# A minibinder against the putative epimerase LsrE

The starting design is a 74-residue minibinder that lays one of its strands alongside a strand of its target, the putative epimerase LsrE from Gammaproteobacteria. All structures and binding outcomes here are computed, and none has been measured.

Target sequence: MQLSAPGWIFIHAESVQNPSEILADIRAIGAKAGLALNPATPLLPYRYLALQLDALMIMTSEPDGRGQQFIATMCEKVSQSREHFPAAECWADGGITLRAARLLAAAGAQHLVIGRALFTTANYDVTLSQFTVL

Starting design: MRFRAESGDIEAEPYRDSATGRPALAILNEERNLKINIIDDGDGFRIEQLSPDEIVDTFTRPDGSPEEIRFRRI

This is the structural model for those sequences.
């Protein structure tokens, strides 16, 4: 069994008034501190936190749980993260198909969370292999 | 870590998703320096680490039939 490493802990920007304190608490327990942003939430106002963030999670679909449609304009926010938060690793989550994954990677995303594209397929093994060779 | 699967060899790191507490797997796309994260959903998609050297993903296809993929460390 590989030992579980301390993970990434993301707080949603929309849920907290003072993210700086919570991000510091996350680092204090040995985890990587992340900030997640819903599609409508602009990234650049959070630039003052750049040194306190280990990760940014760019949500690429609406948080409604029904139709996880990839919002291609979120690739702009991914590019903003590379320019203004170069020390934070960029994560993307929400409606990510193979085509979306290529767009997000080209924009500079470093981590993709893939769910629905895998479990709505008849061939999980084939679909997974396609993501590993984008 | 390197794992052997039926469709080929992959570089992957098992971990625990902090939001759900469930197993997860970060699979490296080396050409793009990109990690593909898949997370046990507690339902039709399960990840189980059987030993330090073996991980099994179990997936329920849309028609209800199961698929199992084994990753053996090399």
């Amino acid at each position: 069994m590989q030992l579980s490493a301390p993970g990434w802990i993301f707080i949603h920007a929309e849920s907290v008034q003072n993210p700086s304190e919570i991000l510091a608490d996350i680092r204090a327990i040995g985890a990587k501190a992340g900030l997640a942003l819903n599609p409508a939430t602009p990234l650049l106002p959070y630039r003052y936190l750049a040194l306190q963030l280990d990760a940014l999670m760019i949500m690429t679909s609406e948080p409604d749980g029904r139709g996880q449609q990839f919002i291609a304009t979120m690739c702009e926010k991914v590019s903003q993260s590379r320019e203004h938060f170069p020390a934070a690793e960029c994560w993307a989550d929400g409606g990510i198909t193979l085509r979306a994954a290529r767009l997000l990677a080209a924009a500079g995303a470093q981590h993709l969370v893939i769910g629905r594209a895998l479990f709505t397929t008849a061939n999980y093994d084939v679909t997974l292999s396609q993501f590993t060779v984008l | 870590m390197r794992f052997r699967a039926e469709s080929g060899d992959i570089e992957a790191e098992p971990y625990r998703d902090s939001a759900t507490g469930r197993p997860a797997l970060a699979i490296l796309n080396e050409e793009r320096n990109l990690k593909i994260n898949i997370i046990d959903d507690g339902d039709g998609f399960r990840i189980e680490q059987l030993s330090p050297d073996e991980i099994v993903d179990t997936f329920t296809r849309p028609d209800g039939s199961p698929e199992e993929i084994r990753f053996r460390r090399i």

In the binder's fourth strand, K35 and N37 make backbone hydrogen bonds with target Q110, L112 and I114, while L34 and I36 rest against the same stretch. Binder F45, D57, F59, E67 and I69 gather around Y124, on a target helix. Toward the end of the target chain, L128, T132 and L134 meet binder I27, N29 and R32, respectively.

Each trial makes substitutions in the incumbent, the best binder design so far, and is compared with it.

## Trial 1: R32→K and I39→V

With R32→K and I39→V, the design is predicted to bind more weakly. Loop residue R32 lies against target L134 and hydrogen-bonds to its backbone, whereas lysine only grazes it. Binder position 39 makes marginal contact either way, and binder R61 loses its bond to the target A122 backbone. Lysine's shorter reach is a plausible cause, though the substitutions are not tested separately.

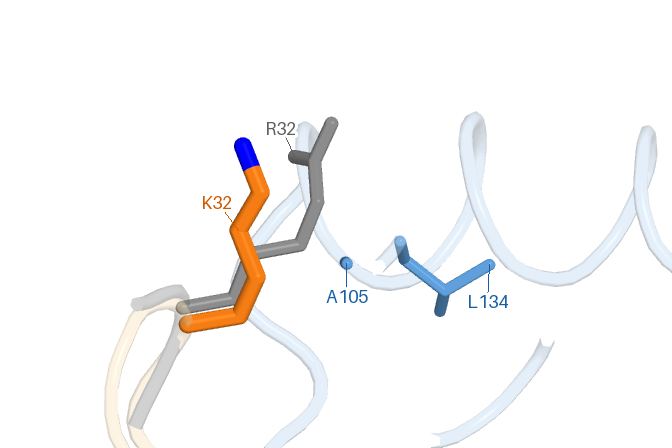
R32→K beside target A105 and L134, with the old side chain in gray, the new one in orange and target residues in blue. Throughout, dashed lines are the polar contacts of just the one model drawn; some don't hold up in repeat predictions, and the text doesn't count them.

## Trial 2: N37→Y

N37→Y gives weaker predicted binding. Tyrosine keeps the strand pairing and the contact with target W91, and adds a hydrogen bond to target H111. It gives up asparagine's packing against target V113 and its side-chain bond to the target L112 backbone. The binder also shifts on the target, suggesting that the ring is too large for the original arrangement.

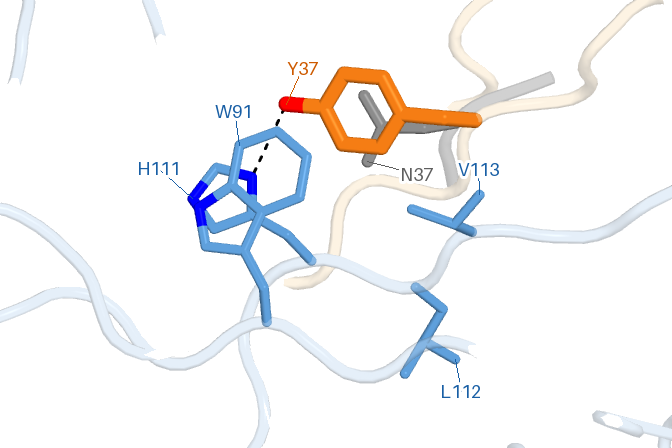
N37→Y with target W91, H111, L112 and V113.

## Trial 3: S18→H

S18→H leaves predicted binding about the same. This binder loop position exchanges a hydrogen bond to the backbone of target W8 for packing against target I9. The interactions may be of similar value, and the incumbent keeps serine.

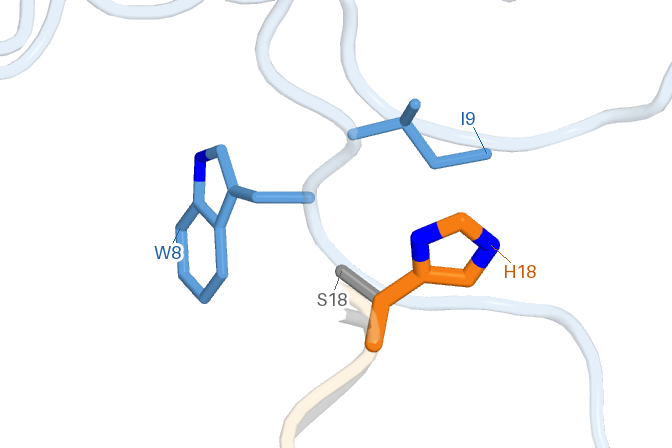
S18→H beside target W8 and I9.

## Trial 4: I39→Q and E67→D

The design carrying I39→Q and E67→D is predicted to bind more weakly. Glutamine, like isoleucine, only brushes target V113. Binder E67, in the seventh strand, lies against target Y124 and bonds to its backbone, but aspartate makes no lasting contact. Since the charge is unchanged, the shorter side chain may be the problem, although I39→Q could also contribute.

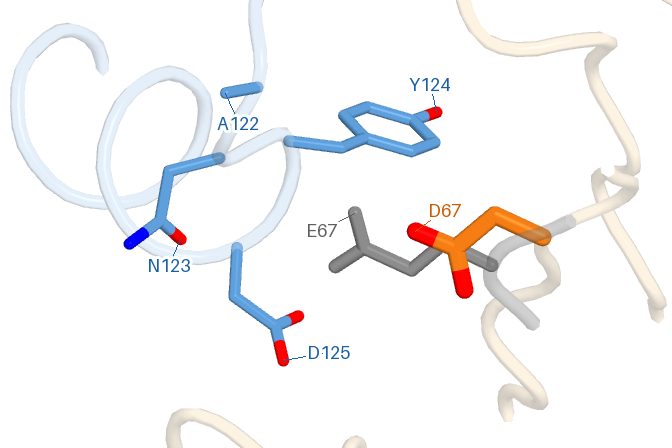
E67→D near target A122, N123, Y124 and D125.

## Trial 5: S7→K, F45→Y and E67→L

Together, S7→K, F45→Y and E67→L make little difference to predicted binding and are not kept. Lysine loses serine's hydrogen bond to target D125. The new tyrosine still touches target Y124, now with a hydrogen bond, and also reaches target R116. Leucine cannot make glutamate's bond to the target backbone but packs against Y124 and D125 there. Gains and losses may cancel.

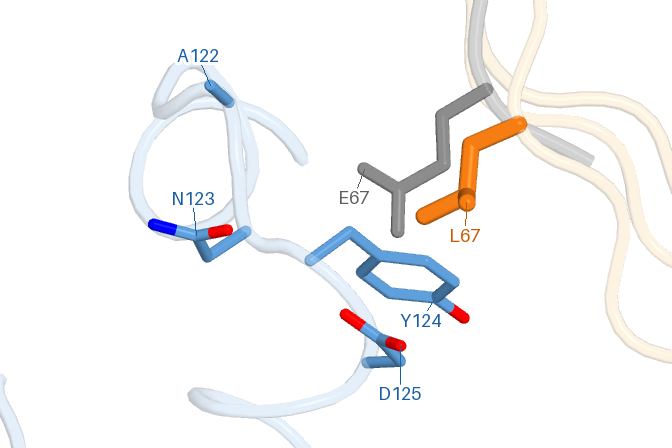
E67→L near target A122, N123, Y124 and D125.

## Trial 6: K35→Q, S51→G and E67→A

Combining K35→Q, S51→G and E67→A yields a design predicted to bind much more weakly. Glutamine preserves the strand pairing and adds a bond to target H111, while glycine just skims target M1. Alanine loses glutamate's hold on target Y124. Binder S7, N29 and N37 also lose hydrogen bonds. The result fits a need for reach at binder position 67, but no one substitution can be blamed.

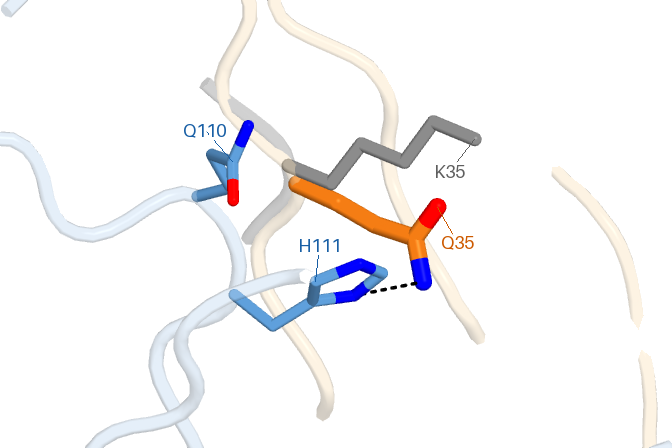
K35→Q with target Q110 and H111.

## Trial 7: L34→F and I36→A

L34→F and I36→A weaken predicted binding sharply. Phenylalanine retains leucine's contacts and extends to target A105 and L134. Binder I36 sits among target L112, I114 and F131, of which alanine reaches only F131. A likely reading is that alanine leaves this hydrophobic patch underfilled, though the bulkier phenylalanine may carry its own cost.

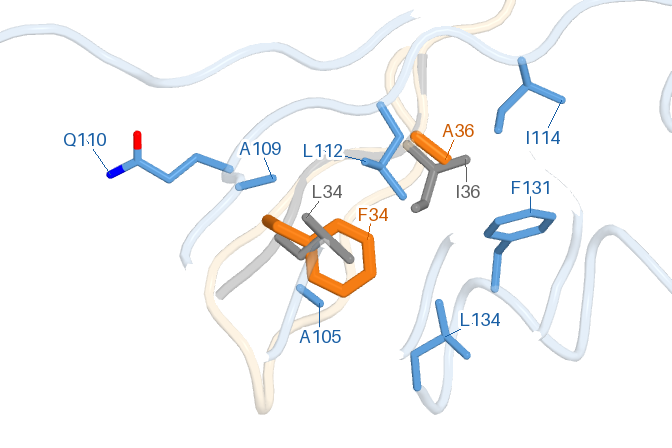
L34→F and I36→A among target A105, Q110, L112, I114, F131 and L134.

## Trial 8: K35→P and F59→K

After K35→P and F59→K, the design is predicted to bind more weakly. Proline has no backbone NH to donate, and the strand loses its hydrogen bond to target Q110, along with packing against target H111. Lysine at binder position 59 keeps contact with target F119 and Y124 and gains bonds to the backbone of target F119 and T121. The damaged strand pairing is the likelier cause.

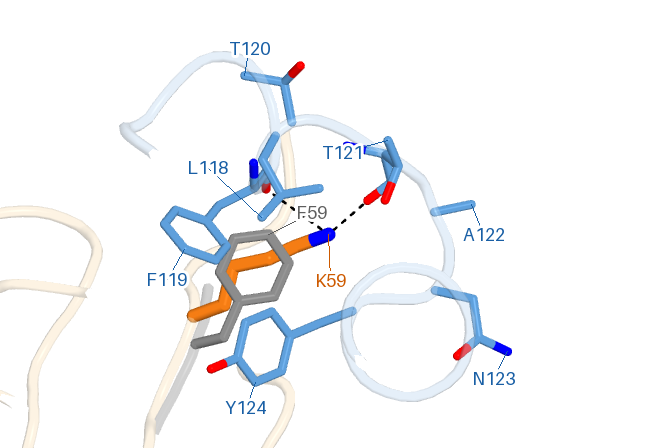
F59→K beside the target segment from L118 to Y124.

## Trial 9: N37→L and I39→M

Predicted binding is far weaker with N37→L and I39→M. Leucine is close to asparagine in size and still packs against target W91 and V113, but its side chain cannot bond to the target L112 backbone. Methionine makes only glancing contact with target S4. This suggests that polarity matters at binder position 37, although the paired change leaves room for doubt.

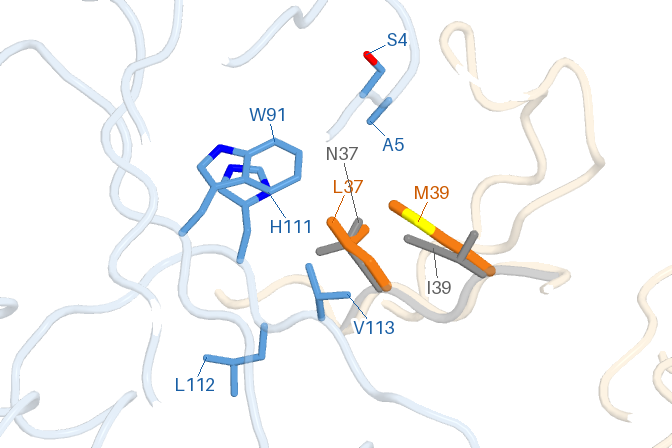
N37→L and I39→M with target S4, A5, W91, H111, L112 and V113.

## Trial 10: E13→T and N37→H

With E13→T and N37→H, the design is predicted to bind more tightly and becomes the incumbent. Histidine keeps the strand pairing and the contacts with target W91 and V113, adds packing against target H111 and L112, and hydrogen-bonds to H111. Its compact ring thus reaches the same polar partner as tyrosine without giving up V113. Binder position 13 goes from grazing target Q2 to no stable contact, so histidine is the more plausible contributor, though it is not tested alone.

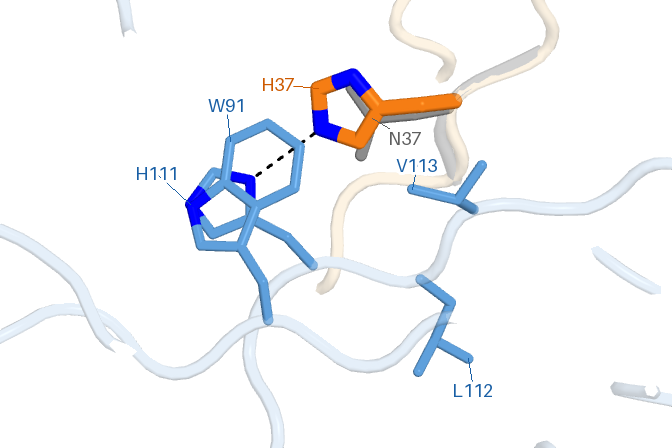
N37→H with target W91, H111, L112 and V113.

## Trial 11: D57→G

The D57→G variant is predicted to bind more weakly. In the binder's sixth strand, aspartate both touches and hydrogen-bonds to target Y124, and glycine does neither. Binder I69 also loses contact with target D125. The missing side chain probably explains the decline, and glycine's flexibility may loosen the strand as well.

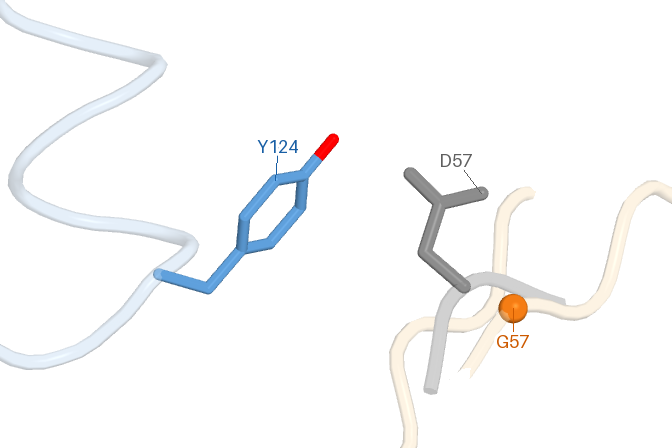
D57→G beside target Y124.

## Trial 12: S51→D

S51→D weakens predicted binding. Serine, in the binder's fifth strand, scarcely reaches target M1, and aspartate has no persistent partner. Elsewhere, a salt bridge appears between binder D41 and target R116. These contacts do not explain the result.

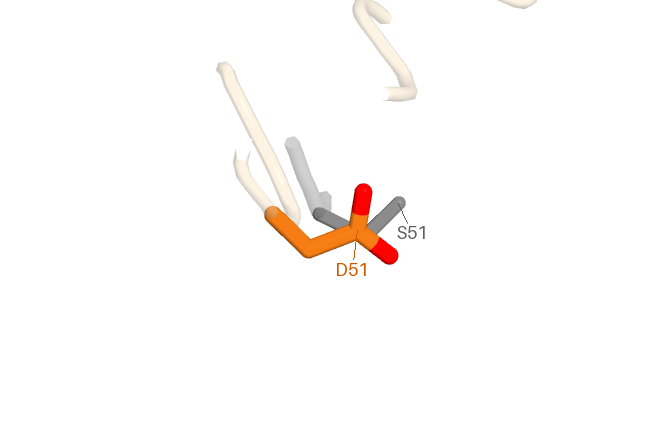
S51→D, with no target residue near enough to be drawn.

## Trial 13: A5→K, I27→L and Q49→L

The design carrying A5→K, I27→L and Q49→L is predicted to bind more tightly, and all three pass into the incumbent. Lysine, in the first strand, forms a salt bridge with target D125, which alanine hardly reaches. Binder L27 keeps contact with target L128 and adds T132, a helical turn away, while binder position 49 stays against target M1.

Elsewhere, binder I10 meets target S129 and T132, binder D43 pairs with target R116, and binder S7 loses its bonds to target D125. Better charge matching and fuller coverage of the helix may both help, but their shares cannot be separated.

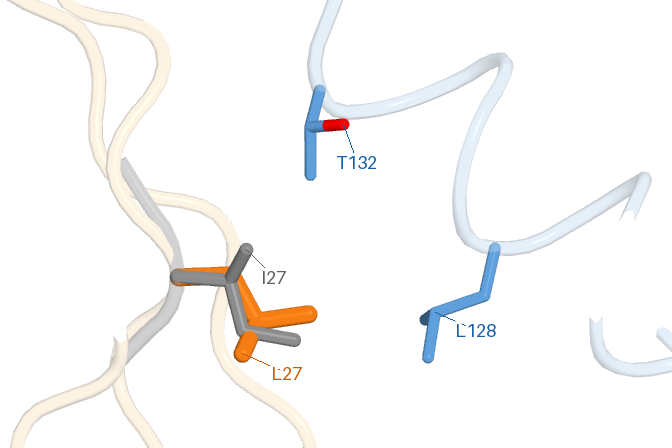
I27→L with target L128 and T132.

## Trial 14: F59→R

F59→R gives tighter predicted binding and joins the incumbent. Phenylalanine, in the sixth strand, rests against target R116, F119 and Y124. Arginine keeps the Y124 contact and hydrogen-bonds to the backbone of target L118, F119 and T121, as well as to the T121 side chain. Here a target helix gives way to a loop, where free backbone carbonyls would suit arginine's hydrogen-bond donors. Binder K5 also gains bonds to target D125 and S129, while binder I10 and I36 lose some packing.

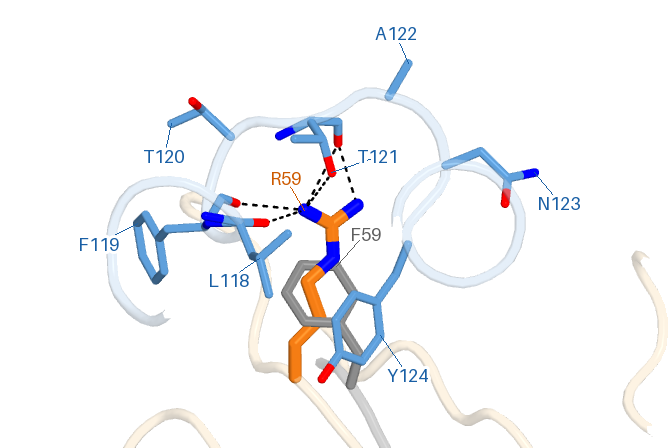
F59→R beside the target segment from L118 to Y124.

## Trial 15: I36→V

With I36→V, the design is predicted to bind more weakly. Valine touches the same target residues, I114 and F131, but with one carbon fewer it probably fills the space less well, consistent with the alanine in trial 7. Binder K5 also loses its hydrogen bonds to target D125 and S129, so part of the effect may be indirect.

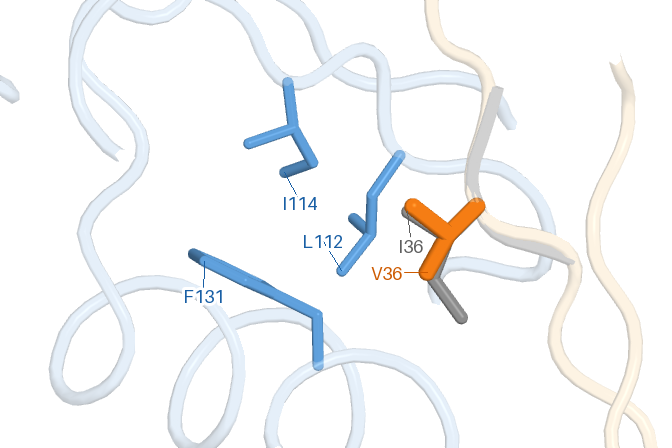
I36→V among target L112, I114 and F131.

## Trial 16: H37→V

The H37→V variant is predicted to bind far more weakly. Strand pairing survives, as does packing against target W91 and V113, but valine neither touches nor bonds to target H111. Binder K5 again loses hydrogen bonds. Taken with the leucine in trial 9, this lone substitution suggests that hydrophobic contact is not enough at binder position 37.

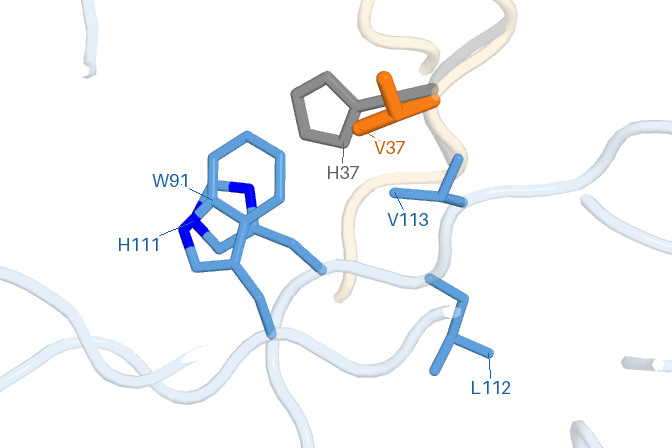
H37→V with target W91, H111, L112 and V113.

## Trial 17: L28→F and T58→S

L28→F and T58→S together weaken predicted binding. Binder L28 and T58 only brush target T132 and Y124, respectively, and their replacements make no stable contact. Binder K5 and E6 lose hydrogen bonds to target D125, while new packing appears elsewhere. The contacts at the substituted positions offer little explanation.

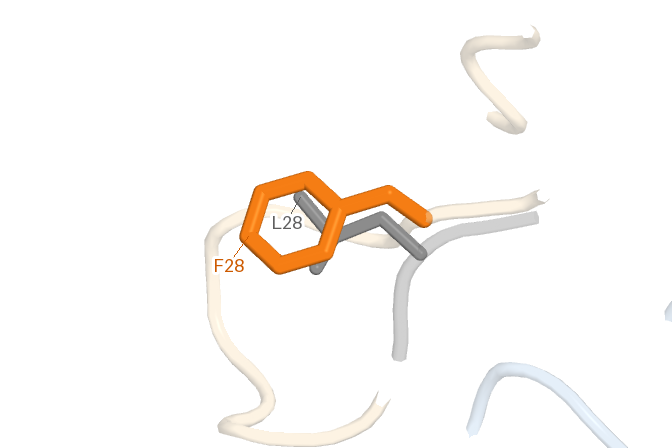
L28→F, with no target residue near enough to be drawn.

## Trial 18: R61→F

R61→F produces a design predicted to bind more weakly. Arginine, in the sixth strand, only skims target F119, and phenylalanine makes similarly faint contact with target F119, T121 and A122. Binder K5 and E6 again lose bonds to target D125. The ring may be left poorly buried, but the contacts give no clear cause.

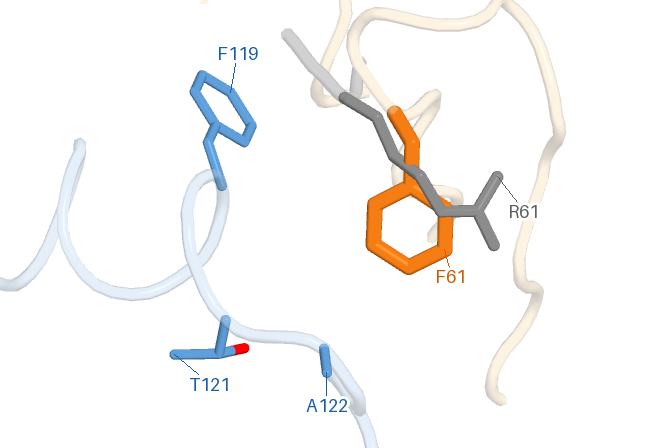
R61→F near target F119, T121 and A122.

## The final design

The best design is the incumbent from trial 14. It carries A5→K, E13→T, I27→L, N37→H, Q49→L and F59→R, and is predicted to bind far more tightly than the starting design, with a confidently modelled interface.

Final sequence: MRFRKESGDIEATPYRDSATGRPALALLNEERNLKIHIIDDGDGFRIELLSPDEIVDTRTRPDGSPEEIRFRRI

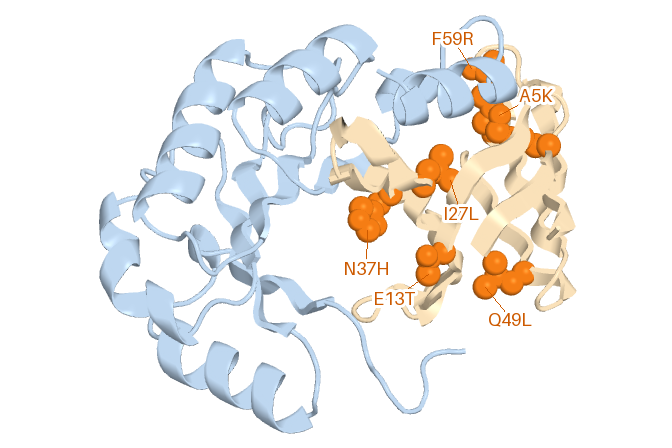
The whole final complex, with the target in pale blue, the binder in pale orange and side chains that differ from the start as orange spheres.

## What this target wants from a binder

The predictions favor a binder strand paired with target Q110 to I114. Binder position 35 needs an intact backbone NH, and position 36 does best with isoleucine against target I114 and F131. Position 37 suits a compact side chain that can both pack and hydrogen-bond, with histidine among target W91, H111 and V113 in the best design.

Around target Y124, the predictions favor arginine at binder position 59 to engage the target backbone from L118 to T121, aspartate over glycine at 57, and apparently a side chain at 67 that reaches Y124, as glutamate and leucine do. Binder K5 opposite target D125, binder L27 against target L128 and T132, and binder R32 at target L134 also look useful, though that evidence comes from combined substitutions.

The changes to avoid, according to the predictions, are proline in the paired strand, smaller side chains at binder position 36, side chains that fall short at 67, and either a purely aliphatic residue or a bulky tyrosine at 37. Positions with little target contact, such as binder 51 and 61, should not be assumed free to vary.